Tuning a minibinder against a bacterial cytoskeletal protein

The starting design is a mostly helical minibinder of 89 residues, set against a polymer-forming cytoskeletal protein from Bacillaceae.

Target: MFSKHEKQVSNVDTVIGSASKFQGDLNSQASIRIDGEFKGNITCNGDVVIGGEGKVEADVTGRDLTVAGQIDGNVHASGTLRIEATGVINGDITMGVLVIDEGGTFTGRSNMIVDDSKKSKKAKQDSQNEEQVS

Starting design: SKLEEILKFLKNIPKNVKVKAKPGSPAAKIQQLMQKLGETKDEKERKKLLLELIDIFEKHVDEKMVKNYVTFLESNGFYDALLKFKEEQ

The two are predicted to dock like this:
């Protein structure tokens, strides 16, 4: 019995557990959680969560990324990149919004996606409570 | 003109960069100063706030959260401009 108003991230479709090691290209249309070791490339159209035990040597592309573990590689978040207190990113980061919790860090270059030339309507608006059922 | 471009960039950082630092920490002060820089129009006060901001960067760059700000500014070409602004004062 699943609610559908959970930010479009209905659920995590792929989980790599802390005892697992993977190597390769991971492509997903849905959200991913990684708590183990991963080497290669990650391309996700949904959200990506790297848990505190996650160790990722990869370029990672996703919508919203939350990092509590370690990424060695370049990160592209089309939305929000959040580095939690234990999170470490070694590589270049690109994001629309950057949130860093106390203790989180990145080393590398940052590039902020500027959405100035077009106005996406999407809806996340608090002052209006615009409910666009979709 | 150069100062105005730095101020425009710094004004946008508080909206798109959220650093959840401990109250009273240097990183928390940086965020407060950037917010104030976006709100004030008095040129003398802007200059004072910029110098205060640069002082925190220089004194605390070995702290992770401050280094995150410095790395971000370096990546976007504004840190050297801030240091040069200070030297010209």

The binder's first strand runs alongside the target's L98–E102, with binder residues N16, K18 and K20 making backbone hydrogen bonds to it. The binder's fourth helix lays K64, M65, N68, T71, F72 and S75 over the neighboring surface, which includes the target's I100, F106, S110 and M112.

Every structure and binding outcome here is a computer prediction, not a measurement. Each candidate adds mutations to the incumbent, the best design so far, and is compared with it. Mutated positions always belong to the binder.

1. K20→R/M65→I makes the modelled interaction weaker, and the starting design stays. In that design, K20 pairs its backbone with the target's I100 and E102, while M65 rests on the target's I100, D101 and E102. Branched isoleucine may lack methionine's reach, but the candidate has no reliable pose in which to check this.

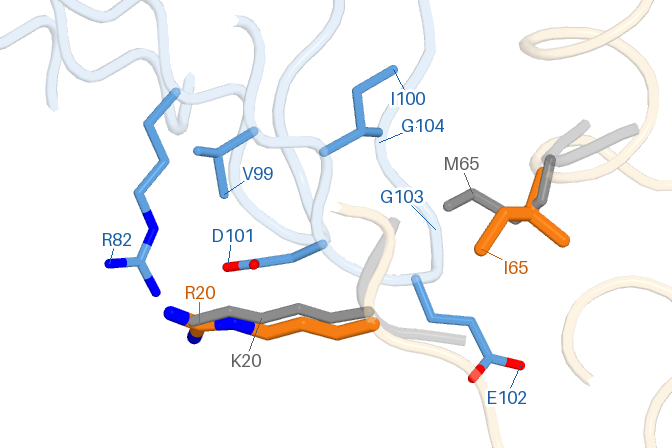
K20→R/M65→I near the target's R82 and V99–G104, with old side chains gray, new ones orange and target residues blue. Each close-up shows one of several predicted models, with close polar atoms joined by dashes; the description keeps to bonds found in a majority of the models.

2. F72→H/S75→Q is computed to be unfavorable and is dropped. F72 lies against the target's M95, S110 and M112, and S75 hydrogen-bonds to the backbone of that S110. The mutations bring a more polar ring and a longer side chain to this patch, though the binder's placement is too uncertain to blame either.

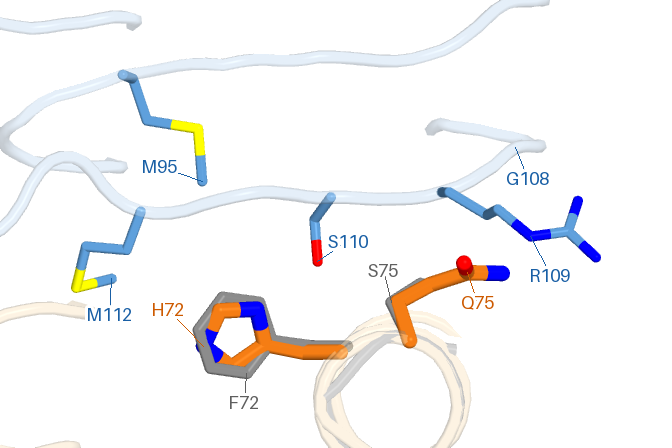
F72→H/S75→Q laid onto the earlier design's pose, by the target's M95, G108–S110 and M112.

3. With N16→D/N68→F, the modelled interaction weakens and no dependable pose emerges, so both are discarded. N16 sits against the target's M112, where aspartate would put a charge beside a nonpolar group. N68 hydrogen-bonds to the target backbone at G104 and F106, which a phenylalanine side chain cannot do.

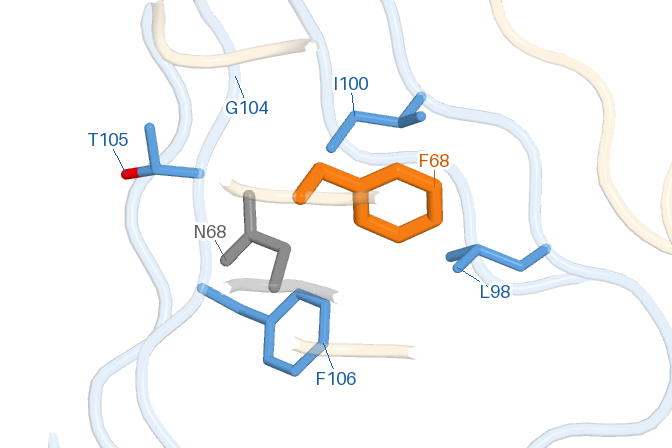
N68→F among the target's L98, I100 and G104–F106.

4. V19→I/K64→N/F72→Y is also computed to be unfavorable, leaving the starting design in place. V19 only grazes the target's I100, and K64 leans on the target's T105. Tyrosine adds a hydroxyl to the ring at 72, near the target's methionines. The complex is too uncertain to show which change matters.

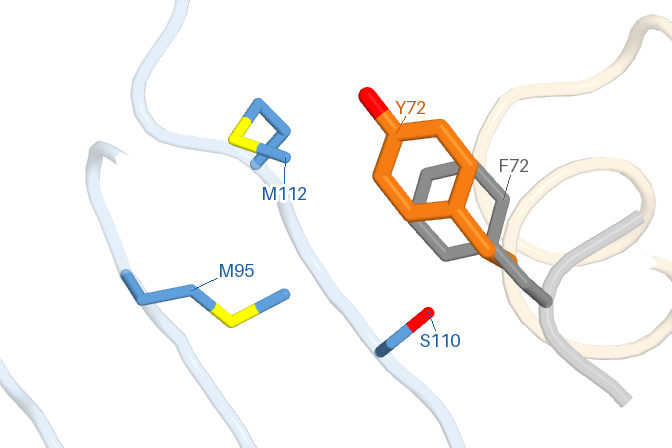
F72→Y beside the target's M95, S110 and M112.

5. N16→H/F72→I makes the modelled interaction much stronger and becomes the incumbent. H16 keeps the backbone bond to the target's L98 and the contact with M112, while adding a hydrogen bond to the G96 backbone and packing against V114. I72 trades phenylalanine's partners for the target's F106. The binder's F9 now reaches M112, although its V17 leaves L98. Better nonpolar fit at both sites is a plausible explanation, but the two mutations share the credit.

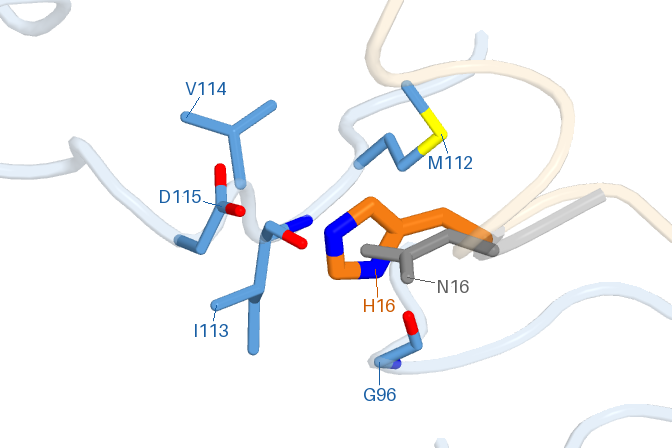
N16→H near the target's G96 and M112–D115, with the old binder laid onto the new pose.

6. Under K18→Y/A21→V, the modelled interaction becomes much weaker, and the incumbent stands. Y18 preserves the strand pairing and touches the target's V97 as well as V99; position 21 still just brushes the target's E102. Elsewhere, H16 loses the target's V114 and N68 loses a hydrogen bond to T105. The bulkier residues may shift the binder, offsetting the added contact.

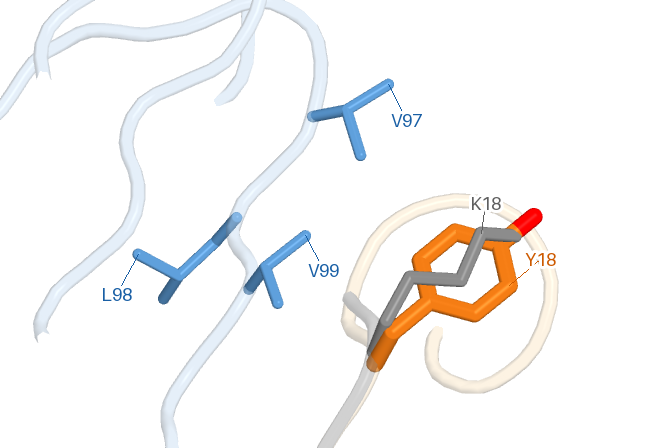
K18→Y over the target's V97, L98 and V99.

7. N12→L/K18→I/K20→R is computed to be favorable, and all three are carried forward. I18 keeps lysine's backbone bonds and its contact with the target's V99, now with a nonpolar side chain well suited to strands. R20 retains the salt bridge that K20 makes to the target's D101 in the incumbent, and also packs on V99. L12 has no lasting contact. Better coverage of V99 may explain the gain.

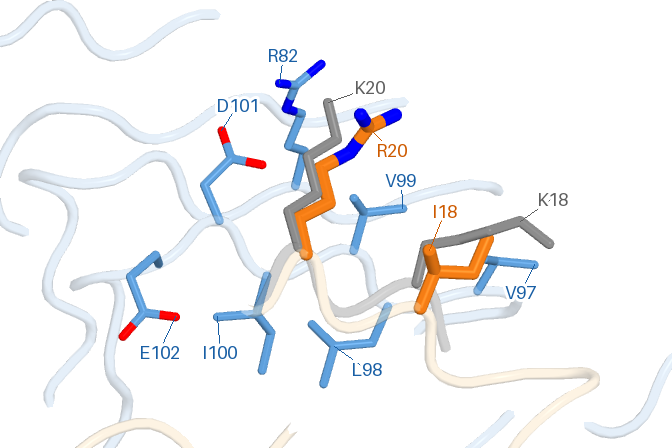
K20→R and K18→I along the target's V97–E102, with R82 nearby.

8. The modelled interaction gets weaker with L12→Y/V19→A/K64→R, which is set aside. R64 adds a hydrogen bond to the target's G103 backbone, but the binder's M65 loses touch with the target's D101. Y12 finds no steady partner, and A19, like valine, only skims the target's I100. These contacts offer little explanation.

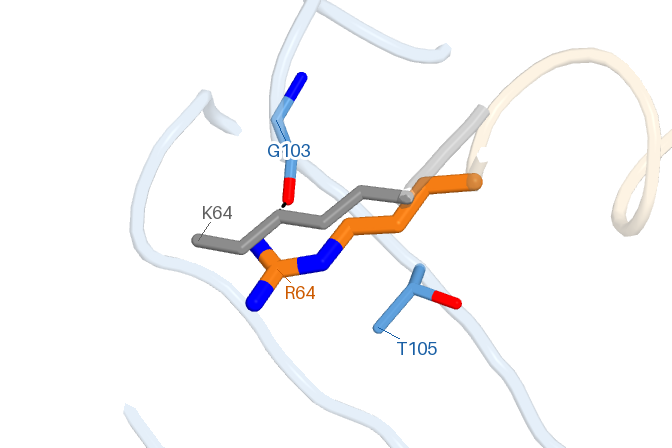
K64→R beside the target's G103 and T105.

9. L12→F/N68→W/S75→T is computed to be strongly unfavorable and is rejected, with no trustworthy pose. The incumbent's N68 hydrogen-bonds to the target's G104 and T105 while fitting against I100 and F106. Tryptophan is probably too large to do the same, though threonine also adds bulk where S75 meets the target's R109 and S110.

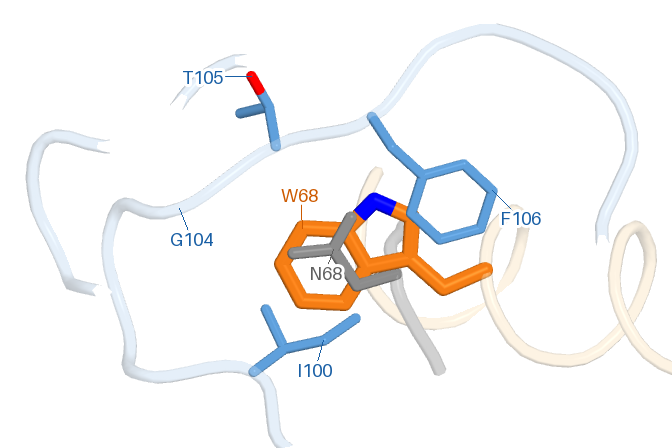
N68→W among the target's I100 and G104–F106.

10. H16→M/I72→N yields a weaker modelled interaction, so H16 and I72 remain. M16 still covers the target's M112 and V114 but loses the hydrogen bond to G96. N72 gains a hydrogen bond to the target's S110 and gives up F106. Either loss could outweigh the new polar contact.

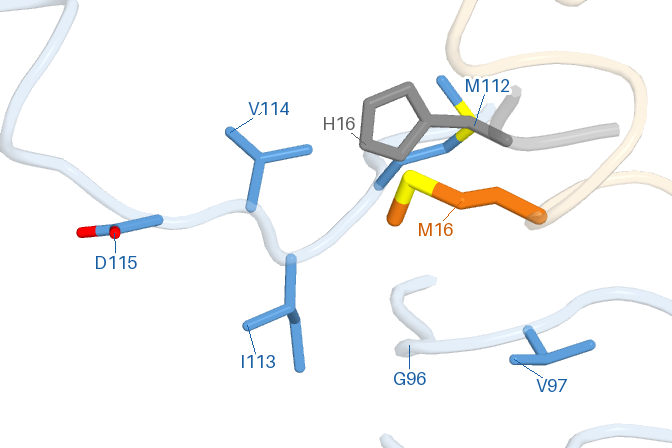
H16→M near the target's G96, V97 and M112–D115.

11. F9→Y/R20→Q leaves the modelled interaction about the same, and the incumbent is retained. Y9 meets the target's M112 as phenylalanine does. Q20 keeps the backbone pairing and loses the salt bridge to the target's D101, but it also removes a positive charge from beside the target's R82. Those effects may roughly cancel.

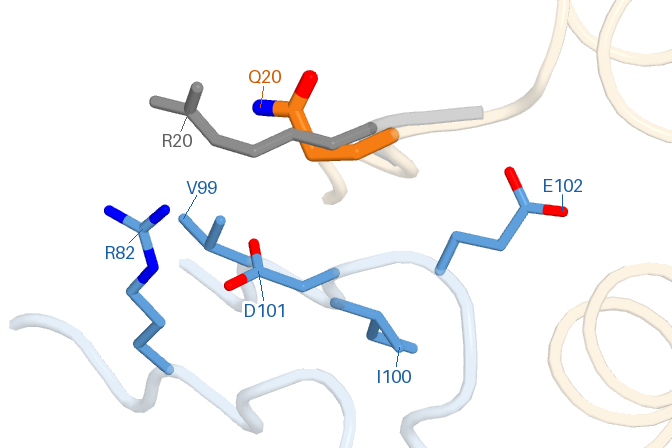
R20→Q beside the target's R82 and V99–E102.

12. For R20→A/M65→E, the modelled interaction is far weaker, and neither mutation is kept. A20 loses both the salt bridge and the backbone bond to the target's E102. E65 hydrogen-bonds to the target's G103 backbone, but abandons methionine's packing and sets a negative charge near E102. The binder's K22, N68 and S75 lose contacts too. Since candidate 11 tolerates losing the salt bridge, repulsion and lost packing are likelier causes.

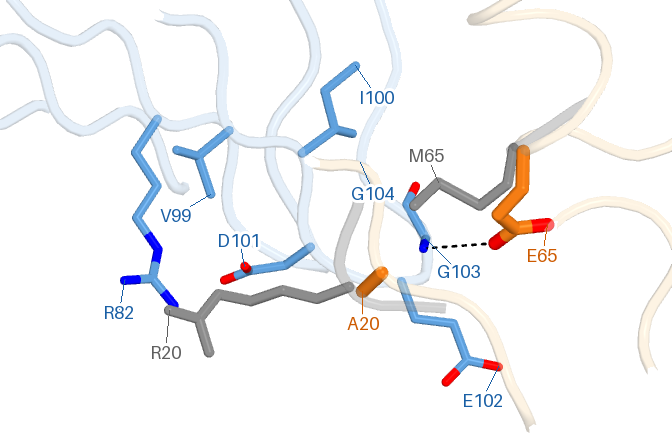
R20→A/M65→E near the target's R82 and V99–G104.

13. L37→I/S75→G strengthens the modelled interaction, giving a new incumbent. Position 37, in the second helix, has no steady target contact. Glycine gives up serine's bonds to the target's R109 and S110, only brushing R109. The binder's V17 regains the target's L98, while N68 stops packing on F106. Removing a side chain may let the helix settle differently, but the contacts do not clearly explain the gain.

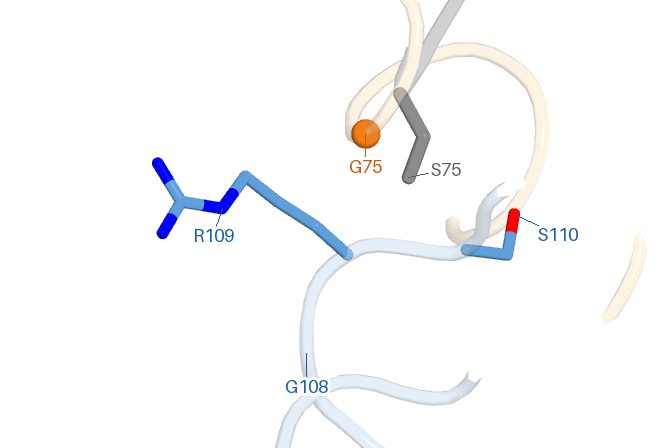
S75→G beside the target's G108, R109 and S110.

14. L73→F/D80→P is computed to be unfavorable and goes no further. Neither position holds a contact with the target before or after, so any cause is probably indirect. Proline lacks the backbone NH used in helical hydrogen bonding and may disturb the binder's fifth helix.

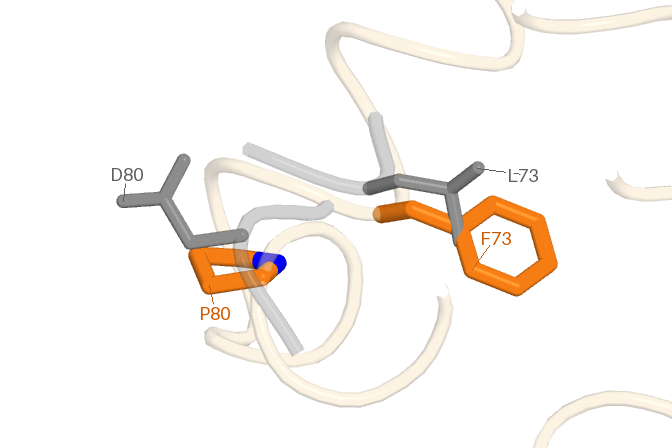
L73→F/D80→P, with no target residue close enough to be drawn.

15. L12→W/I18→V/N76→H sharply weakens the modelled interaction and is discarded. W12 lands on the target's M112, while the binder's F9 and H16 both lose that residue and H16 loses its bond to G96, suggesting that the large ring displaces them. H76 also forfeits asparagine's hydrogen bond to the target's S110 backbone. V18 keeps isoleucine's contacts.

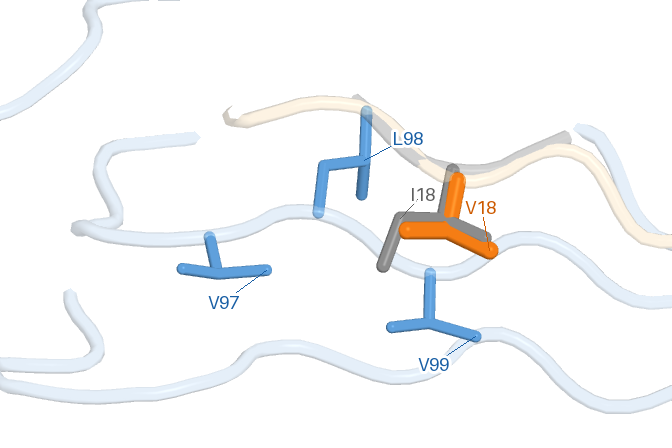
I18→V over the target's V97, L98 and V99.

16. M65→H/N68→M/I72→V is computed to be highly unfavorable, and the incumbent holds. It alters the fourth helix where it meets the target's I100–E102, G104 and F106. Methionine cannot reproduce N68's hydrogen bonds to the target backbone, and valine has less reach than I72. With no convincing pose, these remain guesses.

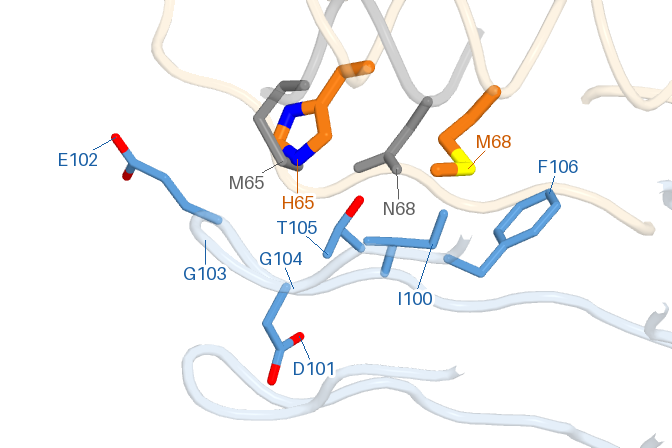
M65→H and N68→M along the target's I100–F106.

17. With I18→T/M65→F, the modelled interaction again becomes much weaker, and both are dropped. Threonine would bring a hydroxyl to the target's nonpolar V99, and phenylalanine would put a rigid ring where flexible M65 lies across the target's I100–E102. The binder cannot be placed reliably, so the effects stay unresolved.

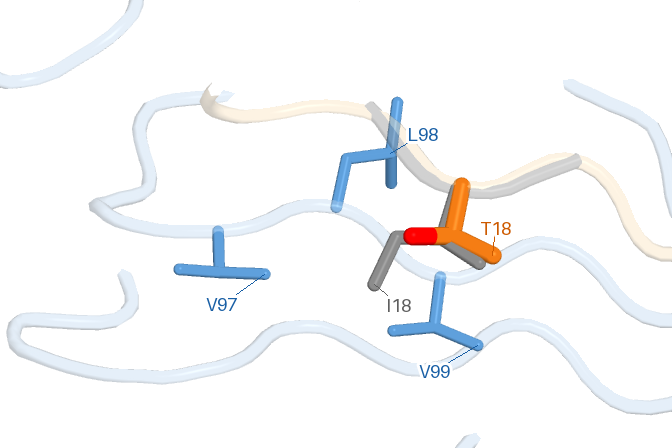
I18→T by the target's V97, L98 and V99.

18. K8→D/V19→I produces a stronger modelled interaction and takes over as incumbent. With one more carbon, I19 packs against the target's I100, which valine scarcely reaches, and the binder's H16 regains the target's V114. D8 has no steady contact, though an indirect contribution is possible. V19→I also appears in candidate 4, a reminder that a mutation's companions and background matter.

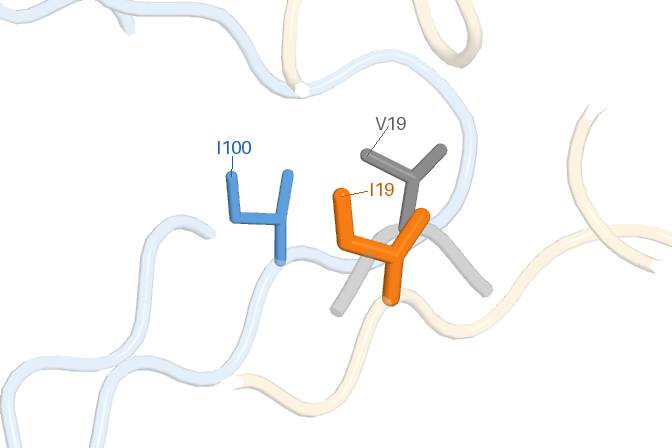
V19→I beside the target's I100.

19. K11→S/I13→M is computed to be unfavorable and is not adopted. Position 11 makes no lasting target contact either way. M13 loses isoleucine's faint touch on the target's M112, and H16 slips off V114. Serine favors helices less than lysine does, so the first helix may be less well set.

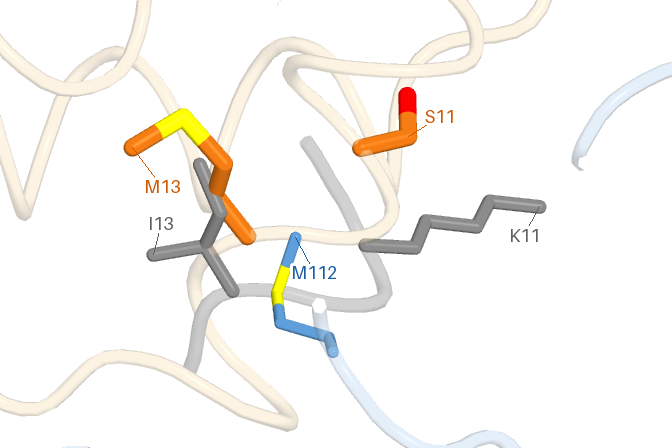
I13→M and K11→S near the target's M112.

The best design is candidate 18, carrying K8→D/N12→L/N16→H/K18→I/V19→I/K20→R/L37→I/F72→I/S75→G. Its modelled interaction is much stronger than the starting design's, and its interface is predicted with confidence.

Final design: SKLEEILDFLKLIPKHVIIRAKPGSPAAKIQQLMQKIGETKDEKERKKLLLELIDIFEKHVDEKMVKNYVTILEGNGFYDALLKFKEEQ

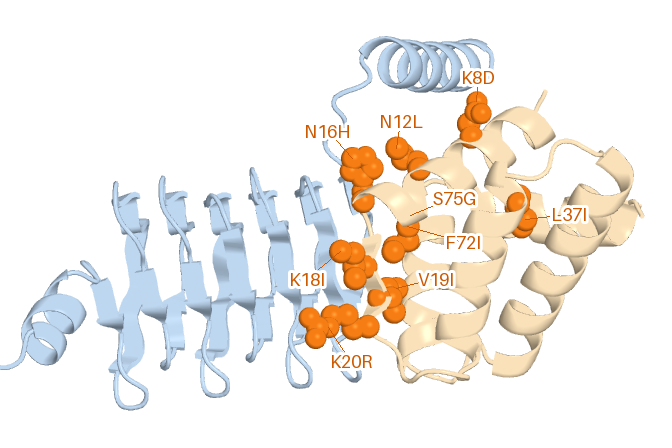
The final complex, with the target pale blue, the binder pale orange and side chains that differ from the start as orange spheres.

The predictions favor a binder that pairs its backbone with the target's L98, I100 and E102 and covers the nonpolar groups alongside. Isoleucines at binder positions 18 and 19 suit the target's V99 and I100. Position 20 accommodates a long polar side chain, arginine or glutamine. H16 combines a hydrogen bond to the target's G96 with packing on M112 and V114, supported by F9 and L12.

On the fourth helix, the predictions favor flexible methionine at 65, asparagines at 68 and 76 to hydrogen-bond with the target backbone, isoleucine at 72 against the target's F106, and glycine at 75. Every candidate that replaces M65 or N68 fares worse. Other things to avoid are aromatic rings at 12 or 18, polar residues at 72, larger side chains at 75, and negative charge near the target's E102. Because the mutations always come in groups, each of these preferences is an inference from combinations.